# Reshaping a nanobody against a DUF4890 protein

The target is a DUF4890 domain-containing protein from Bacteroidota: MSLFSKFLGGNKSGGSGADKASAFILALKNDLGLDSQQQAGVEAALRSFFEDRKAAKQARDKAKVQAEKREFQDEIMSILNPEQQQKFRDKFQVYRELLKGK

The starting nanobody is: QVQLVESGGSLVQPGGSLRLSCAASGRTRSLLAMGWFRQAPGKEREFVAAINWDGSSTNYADSAKGRFTLSRDNTKNTVYLQMNSLKPDDTAVYYCAAAYLYYPMLNVEEVKYWGQGTQVTVSS

The predicted pose of the binder on its target:
Amino acid sequence: MSLFSKFLGGNKSGGSGADKASAFILALKNDLGLDSQQQAGVEAALRSFFEDRKAAKQARDKAKVQAEKREFQDEIMSILNPEQQQKFRDKFQVYRELLKGK
Amino acid sequence: QVQLVESGGSLVQPGGSLRLSCAASGRTRSLLAMGWFRQAPGKEREFVAAINWDGSSTNYADSAKGRFTLSRDNTKNTVYLQMNSLKPDDTAVYYCAAAYLYYPMLNVEEVKYWGQGTQVTVSS
């Protein structure tokens, strides 16, 4: 089992959540040059984001869904160094669309 | 956001033991590192110990090795610092710390969240 599949094994989205997470992580790794600790941090942030967003949507809590997006962005920015942060901001819409699956 | 609440600080005699607790609340599943720093009056805040998210790796400052044990209870989002053979030099405010990245010897700059601190005093 790949690291990404193991990390997302609790999602149950028929692989589509794992595919989105893998694409996001690969894009960040290729664009930003993540070290192994940063990659682990991004994986943890993604897992937390998808789990918390799913719970918020099941509870029909629109404000919490938006709060989870902000928390995720803050977590990613905390993981990245200043140079990586700028690169992430420059391509933010590309990374965002990878998580939407569009 | 994450809040950290320490407890367990007390006055103890030299050679005594004390267990500190730090409970984390909020969005804690993204934290890969938790640990403890301490600060004696007039000194810089210094690293004591850190543990990774699954408990598989712990590291200690030289001053703590062999006397302190850091452990984690994932079901309560809590870390514990068991301090044995306490010395007057261990007197300090102990701060719980959490970070998104785990490195064996956390720097102050890597810490994202701090608790308010708990006083430990080792005195006759």

The site lies on the target's helices. Its acidic residues E51, D52, E68 and E75 meet R27, R29 and S30 in the binder's CDR1 loop. Nearby, binder L32 rests against target A40 and G41, while the CDR3 loop reaches target Q37, Q38, E75, S78 and I79.

All structures and outcomes here are computational predictions, and none has been measured experimentally. Numbering is sequential along each chain rather than following an antibody scheme. Mutations are always in the binder, and each mutant is built from and compared with the reference, the best design so far.

## 1. What happens with R to Y at position 29 and Y to P at 102?

The pair is expected to hurt. R29 forms salt bridges with target E51 and D52, which neutral tyrosine cannot replace, and proline may constrain CDR3. The mutant has no reliable modelled placement, so both explanations are tentative.

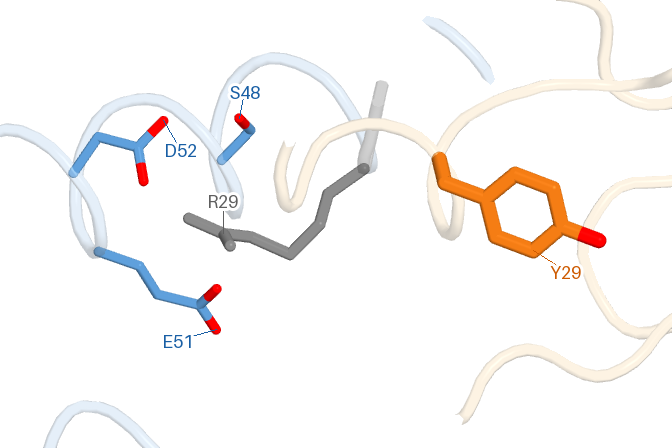
R to Y at 29, overlaid on the reference pose near target S48, E51 and D52, with the old side chain gray, the new orange and the target blue. Throughout, dashed lines are the polar contacts of just the one model drawn; some don't hold up in repeat predictions, and the text doesn't count them.

## 2. What about S to A at position 30 and Y to D at 100?

This is predicted to be very damaging, and the pose is uncertain. Alanine lacks the hydroxyl that bonds S30 to target E75. Aspartate puts negative charge where Y100 lies against that same glutamate, probably causing repulsion.

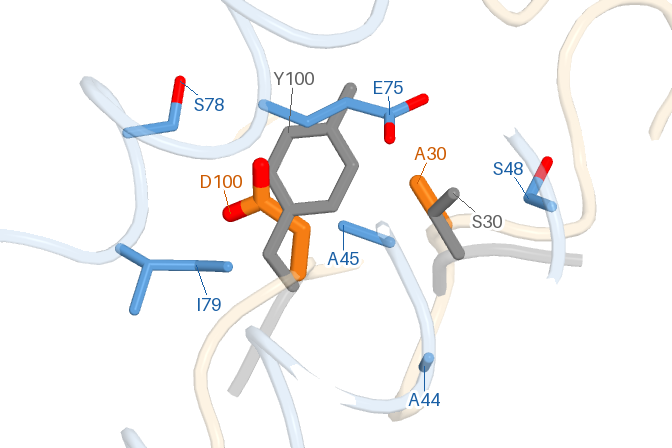
S to A at 30 and Y to D at 100, overlaid on the reference pose near target E75 and S78.

## 3. How do R to I at position 29, L to R at 32, Y to F at 100 and E to S at 110 fare?

The modelled interaction gets weaker, with no dependable pose. Isoleucine cannot keep R29's salt bridges, and bulky arginine may fit poorly where L32 meets target A40 and G41.

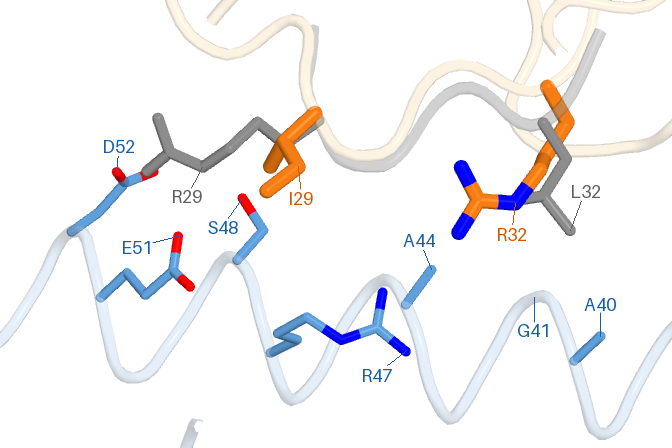
R to I at 29 and L to R at 32, with target A40, G41, E51 and D52.

## 4. What follows from R to K at positions 27 and 29, Y to S at 100 and L to V at 101?

These mutations are expected to hurt badly, and the new contacts cannot be assigned. In the reference, R27 bridges target D52, E68 and E75. Lysine keeps the charge but lacks arginine's broad hydrogen-bonding head, while the smaller CDR3 residues probably sacrifice packing.

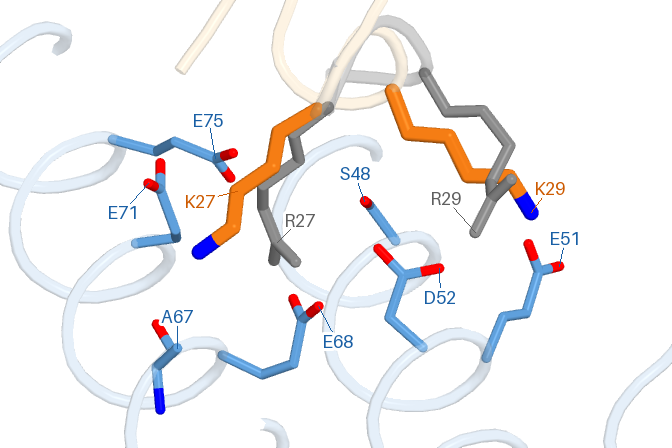
R to K at 27 and 29, overlaid on the reference pose near target E51, D52, E68 and E75.

## 5. What do R to Y at position 27 and Y to W at 100 do?

The modelled interaction gets much weaker, and no convincing pose emerges. Tyrosine cannot supply R27's positive charge among the target's acids, and tryptophan may be too large beside target E75.

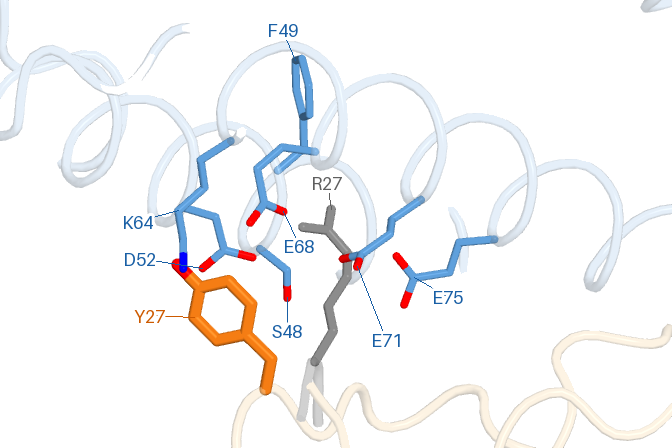
R to Y at 27, with target D52, E68, E71 and E75.

## 6. What about Y to H at position 100 and E to Q at 110?

The pair is expected to help greatly and becomes the reference. H100 keeps tyrosine's contact with target E75 but leans on I79 instead of S78. Elsewhere, binder K112 gains a salt bridge to target D74, and binder Q1 and L101 gain packing against target E71 and Q37, respectively.

Position 110 makes no lasting contact either way, though shedding negative charge may suit an acidic site. Neither mutation can be credited alone.

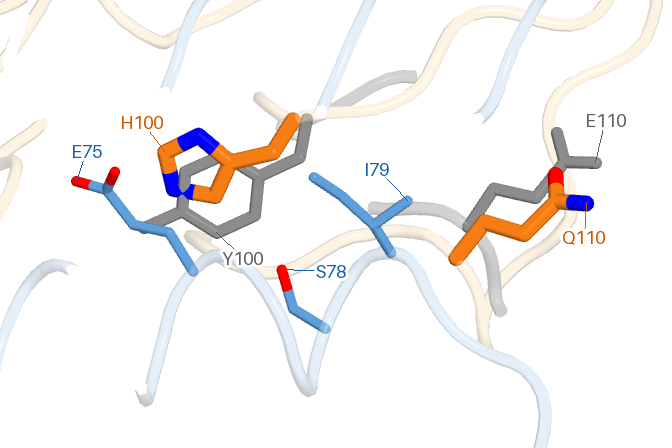
Y to H at 100 and E to Q at 110, with target E75, S78 and I79.

## 7. How do L to A at position 32, L to I at 101, Y to R at 102 and Y to F at 103 fare?

Together they are predicted to be highly damaging. A32 loses hold of target A40 and G41, and I101 loses target Q38. The reference's Y103 hydrogen-bonds to target D35, whereas F103 disengages. New packing between R102 and target Q37 apparently cannot compensate.

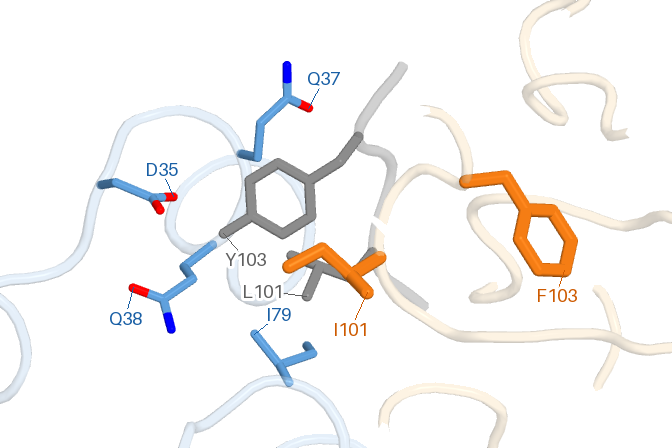
L to I at 101 and Y to F at 103, with target D35, Q37, Q38 and I79.

## 8. What happens with S to N at position 30 and K to A at 112?

The modelled interaction gets far weaker. N30 keeps the hydrogen bond to target E75 and adds one to S48, but binder R27 and L101 lose some packing. A112 also gives up the salt bridge to target D74. The local gain seems outweighed by these losses.

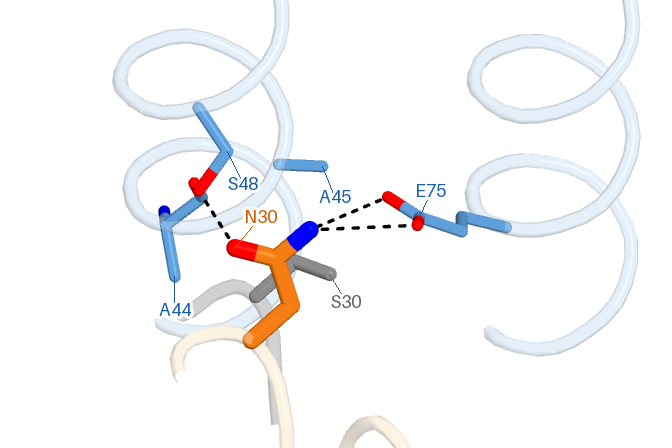
S to N at 30, with target A44, A45, S48 and E75.

## 9. What comes of R to K at position 27, L to F at 32, Y to F at 102 and Y to L at 103?

This set is expected to hurt severely. No trustworthy pose shows why, but the mutant replaces both R27, with its salt-bridge network, and Y103, with its hydrogen bond to target D35.

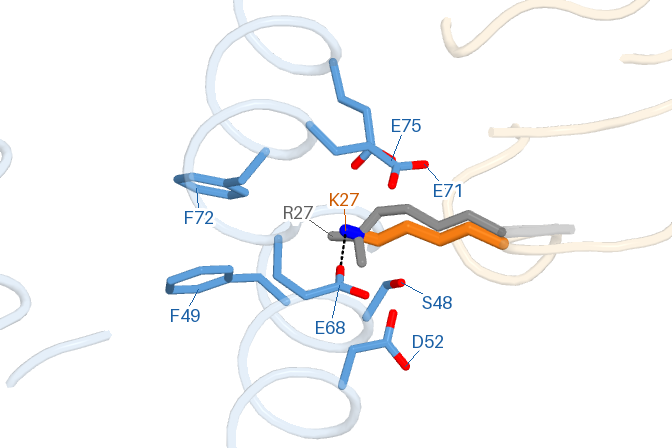
R to K at 27, with target D52, E68, E71 and E75.

## 10. What do L to Y at position 101 and Y to D at 102 do?

They are predicted to be very damaging. Y101 trades target Q38 for I79, and D102 gains a backbone hydrogen bond with target Q37. Binder Y103 loses its bond to target D35, and the added negative charge may be unfavorable, but these mixed changes do not clearly explain so large a drop.

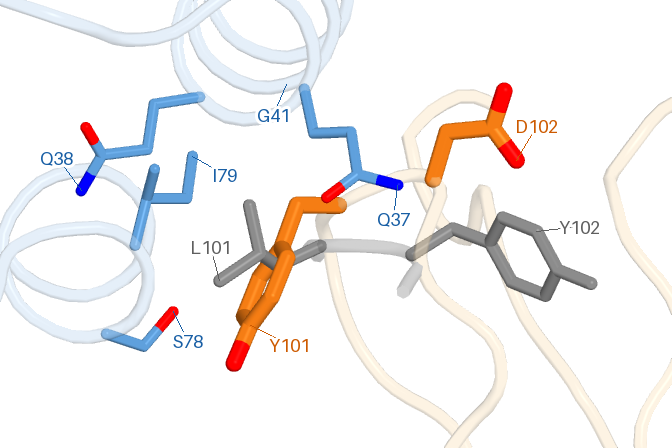
L to Y at 101 and Y to D at 102, with target Q37, Q38 and I79.

## 11. What about L to Q at position 32 and V to E at 108?

The modelled interaction gets stronger, and both mutations carry forward. Q32 keeps leucine's contact with target G41 but not A40, while position 108 has no steady partner before or after. The contacts do not explain the gain.

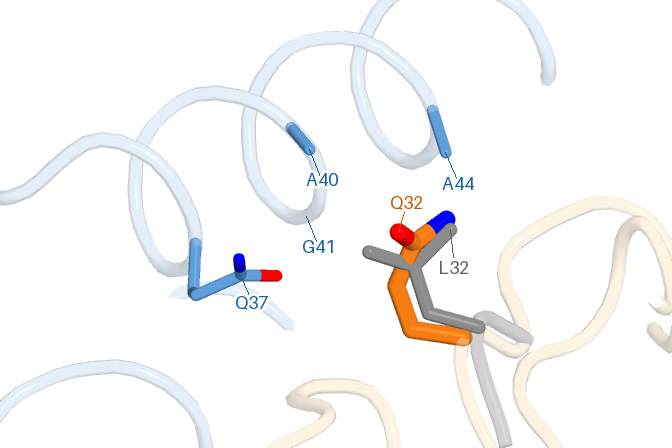
L to Q at 32, with target Q37, A40, G41 and A44.

## 12. How do R to D at position 27, S to F at 30, L to Y at 101 and Y to W at 103 fare?

The combination is predicted to be severely damaging, leaving the pose unresolved. Aspartate probably repels the target acids that R27 pairs with, and phenylalanine cannot reproduce S30's hydrogen bond to target E75.

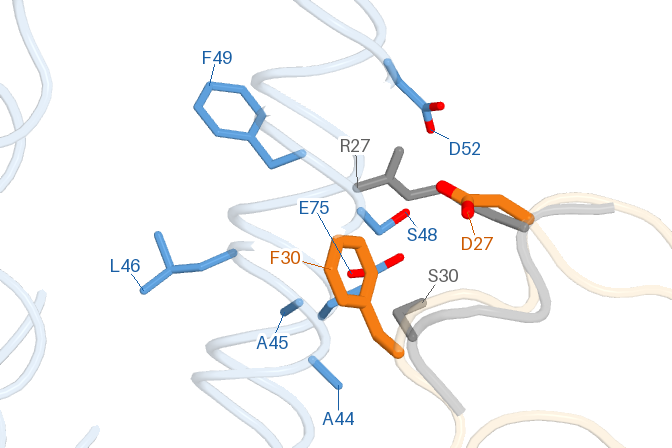
R to D at 27 and S to F at 30, overlaid on the reference pose near target S48, D52 and E75.

## 13. What follows from S to G at position 30 and Y to F at 102?

These mutations are expected to hurt. G30 loses the bond to target E75 and only grazes A44, A45 and S48. Either ring at 102 merely brushes target Q37, so the missing serine hydroxyl is the likelier cause.

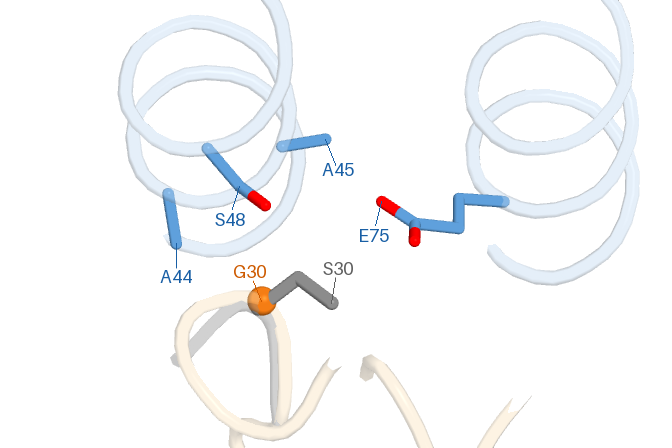
S to G at 30, with target A44, A45, S48 and E75.

## 14. What comes of N to L at position 52, Y to N at 102, Y to S at 103 and P to T at 104?

This mutant is predicted to be advantageous and becomes the reference. Where tyrosine only brushes the target, N102 settles against target Q37 and A40 and forms a backbone-to-backbone hydrogen bond with Q37. S103 gives up the bond to target D35, and binder positions 52 and 104 remain without steady contacts. Removing two large rings and a proline may let the loop sit closer.

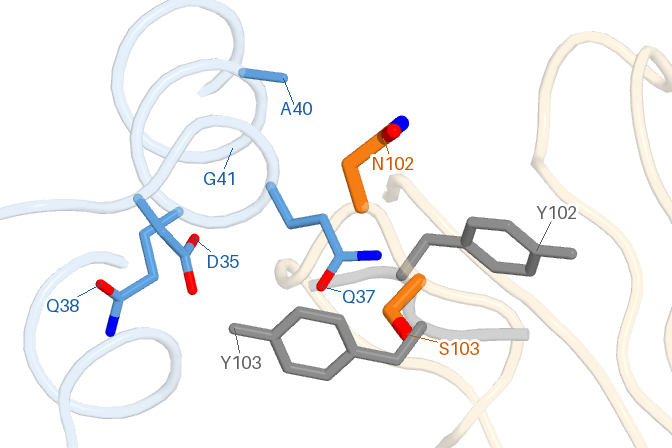
Y to N at 102 and Y to S at 103, with target D35, Q37 and A40.

## 15. What happens with R to K at position 29, H to Y at 100, S to G at 103 and T to K at 104?

The modelled interaction gets much weaker. K29 bridges target E51 but no longer D52, and binder N102 loses its backbone bond to target Q37 and its contact with A40. Y100 touches the same residues as histidine, so its share is unclear.

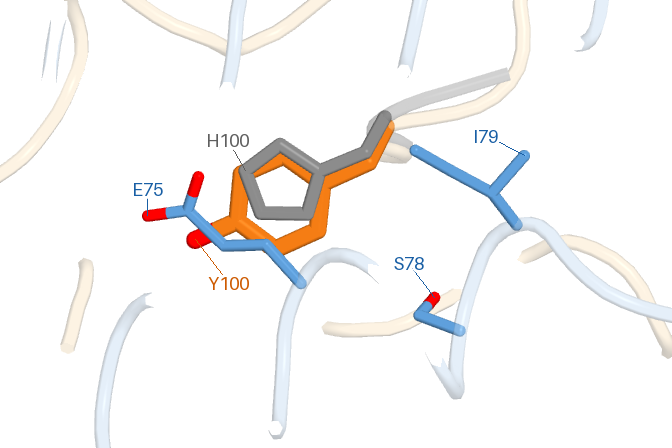
H to Y at 100, with target E75, S78 and I79.

## 16. What do Q to S at position 32 and N to L at 102 do?

They are expected to hurt considerably. The shorter S32 only skims target G41 and A44. L102 still rests against target Q37 and A40 but loses the backbone bond, suggesting that packing alone is no substitute.

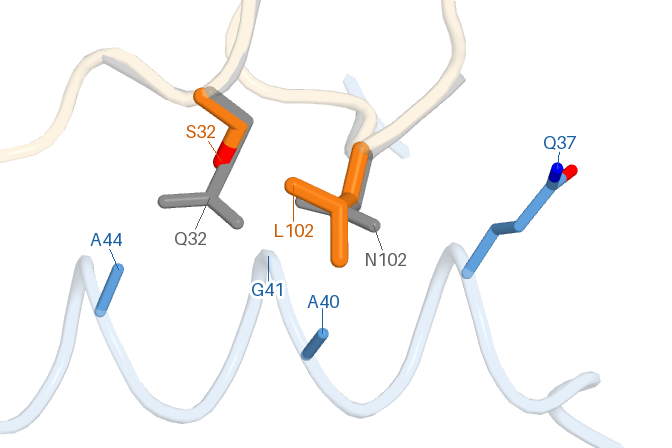
Q to S at 32 and N to L at 102, with target Q37, A40, G41 and A44.

## What does this target want?

The best design is mutant 14, which also carries the mutations from mutants 6 and 11 and is predicted to bind far better than the start: QVQLVESGGSLVQPGGSLRLSCAASGRTRSLQAMGWFRQAPGKEREFVAAILWDGSSTNYADSAKGRFTLSRDNTKNTVYLQMNSLKPDDTAVYYCAAAHLNSTMLNEEQVKYWGQGTQVTVSS

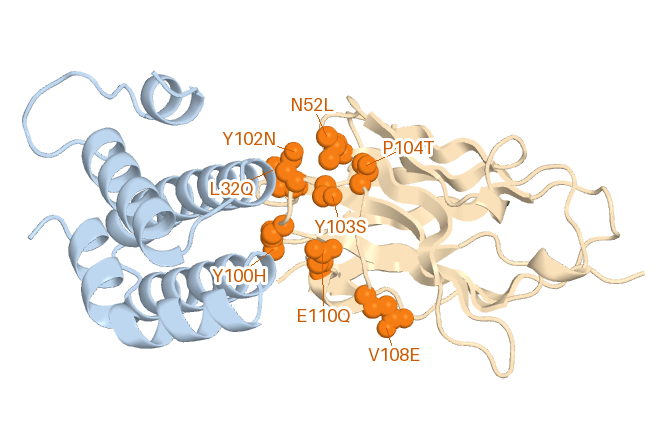
The final complex, with the target pale blue, the binder pale orange and side chains that differ from the start as orange spheres.

The predictions favor arginines at binder positions 27 and 29 to span the acidic patch, and a small hydrogen-bonding serine at 30 for target E75. In CDR3, they favor histidine at 100 against target E75 and I79, leucine at 101 against Q37 and Q38, and asparagine at 102 with its backbone bonded to Q37. Binder Q1, Q32 and K112 complete the interface at target E71, G41 and S78, respectively.

Because mutations come in groups, these individual preferences are inferences. The predictions argue against replacing either arginine, even with lysine, placing acidic side chains beside target E75, shrinking position 32, or disturbing the backbone bond at 102.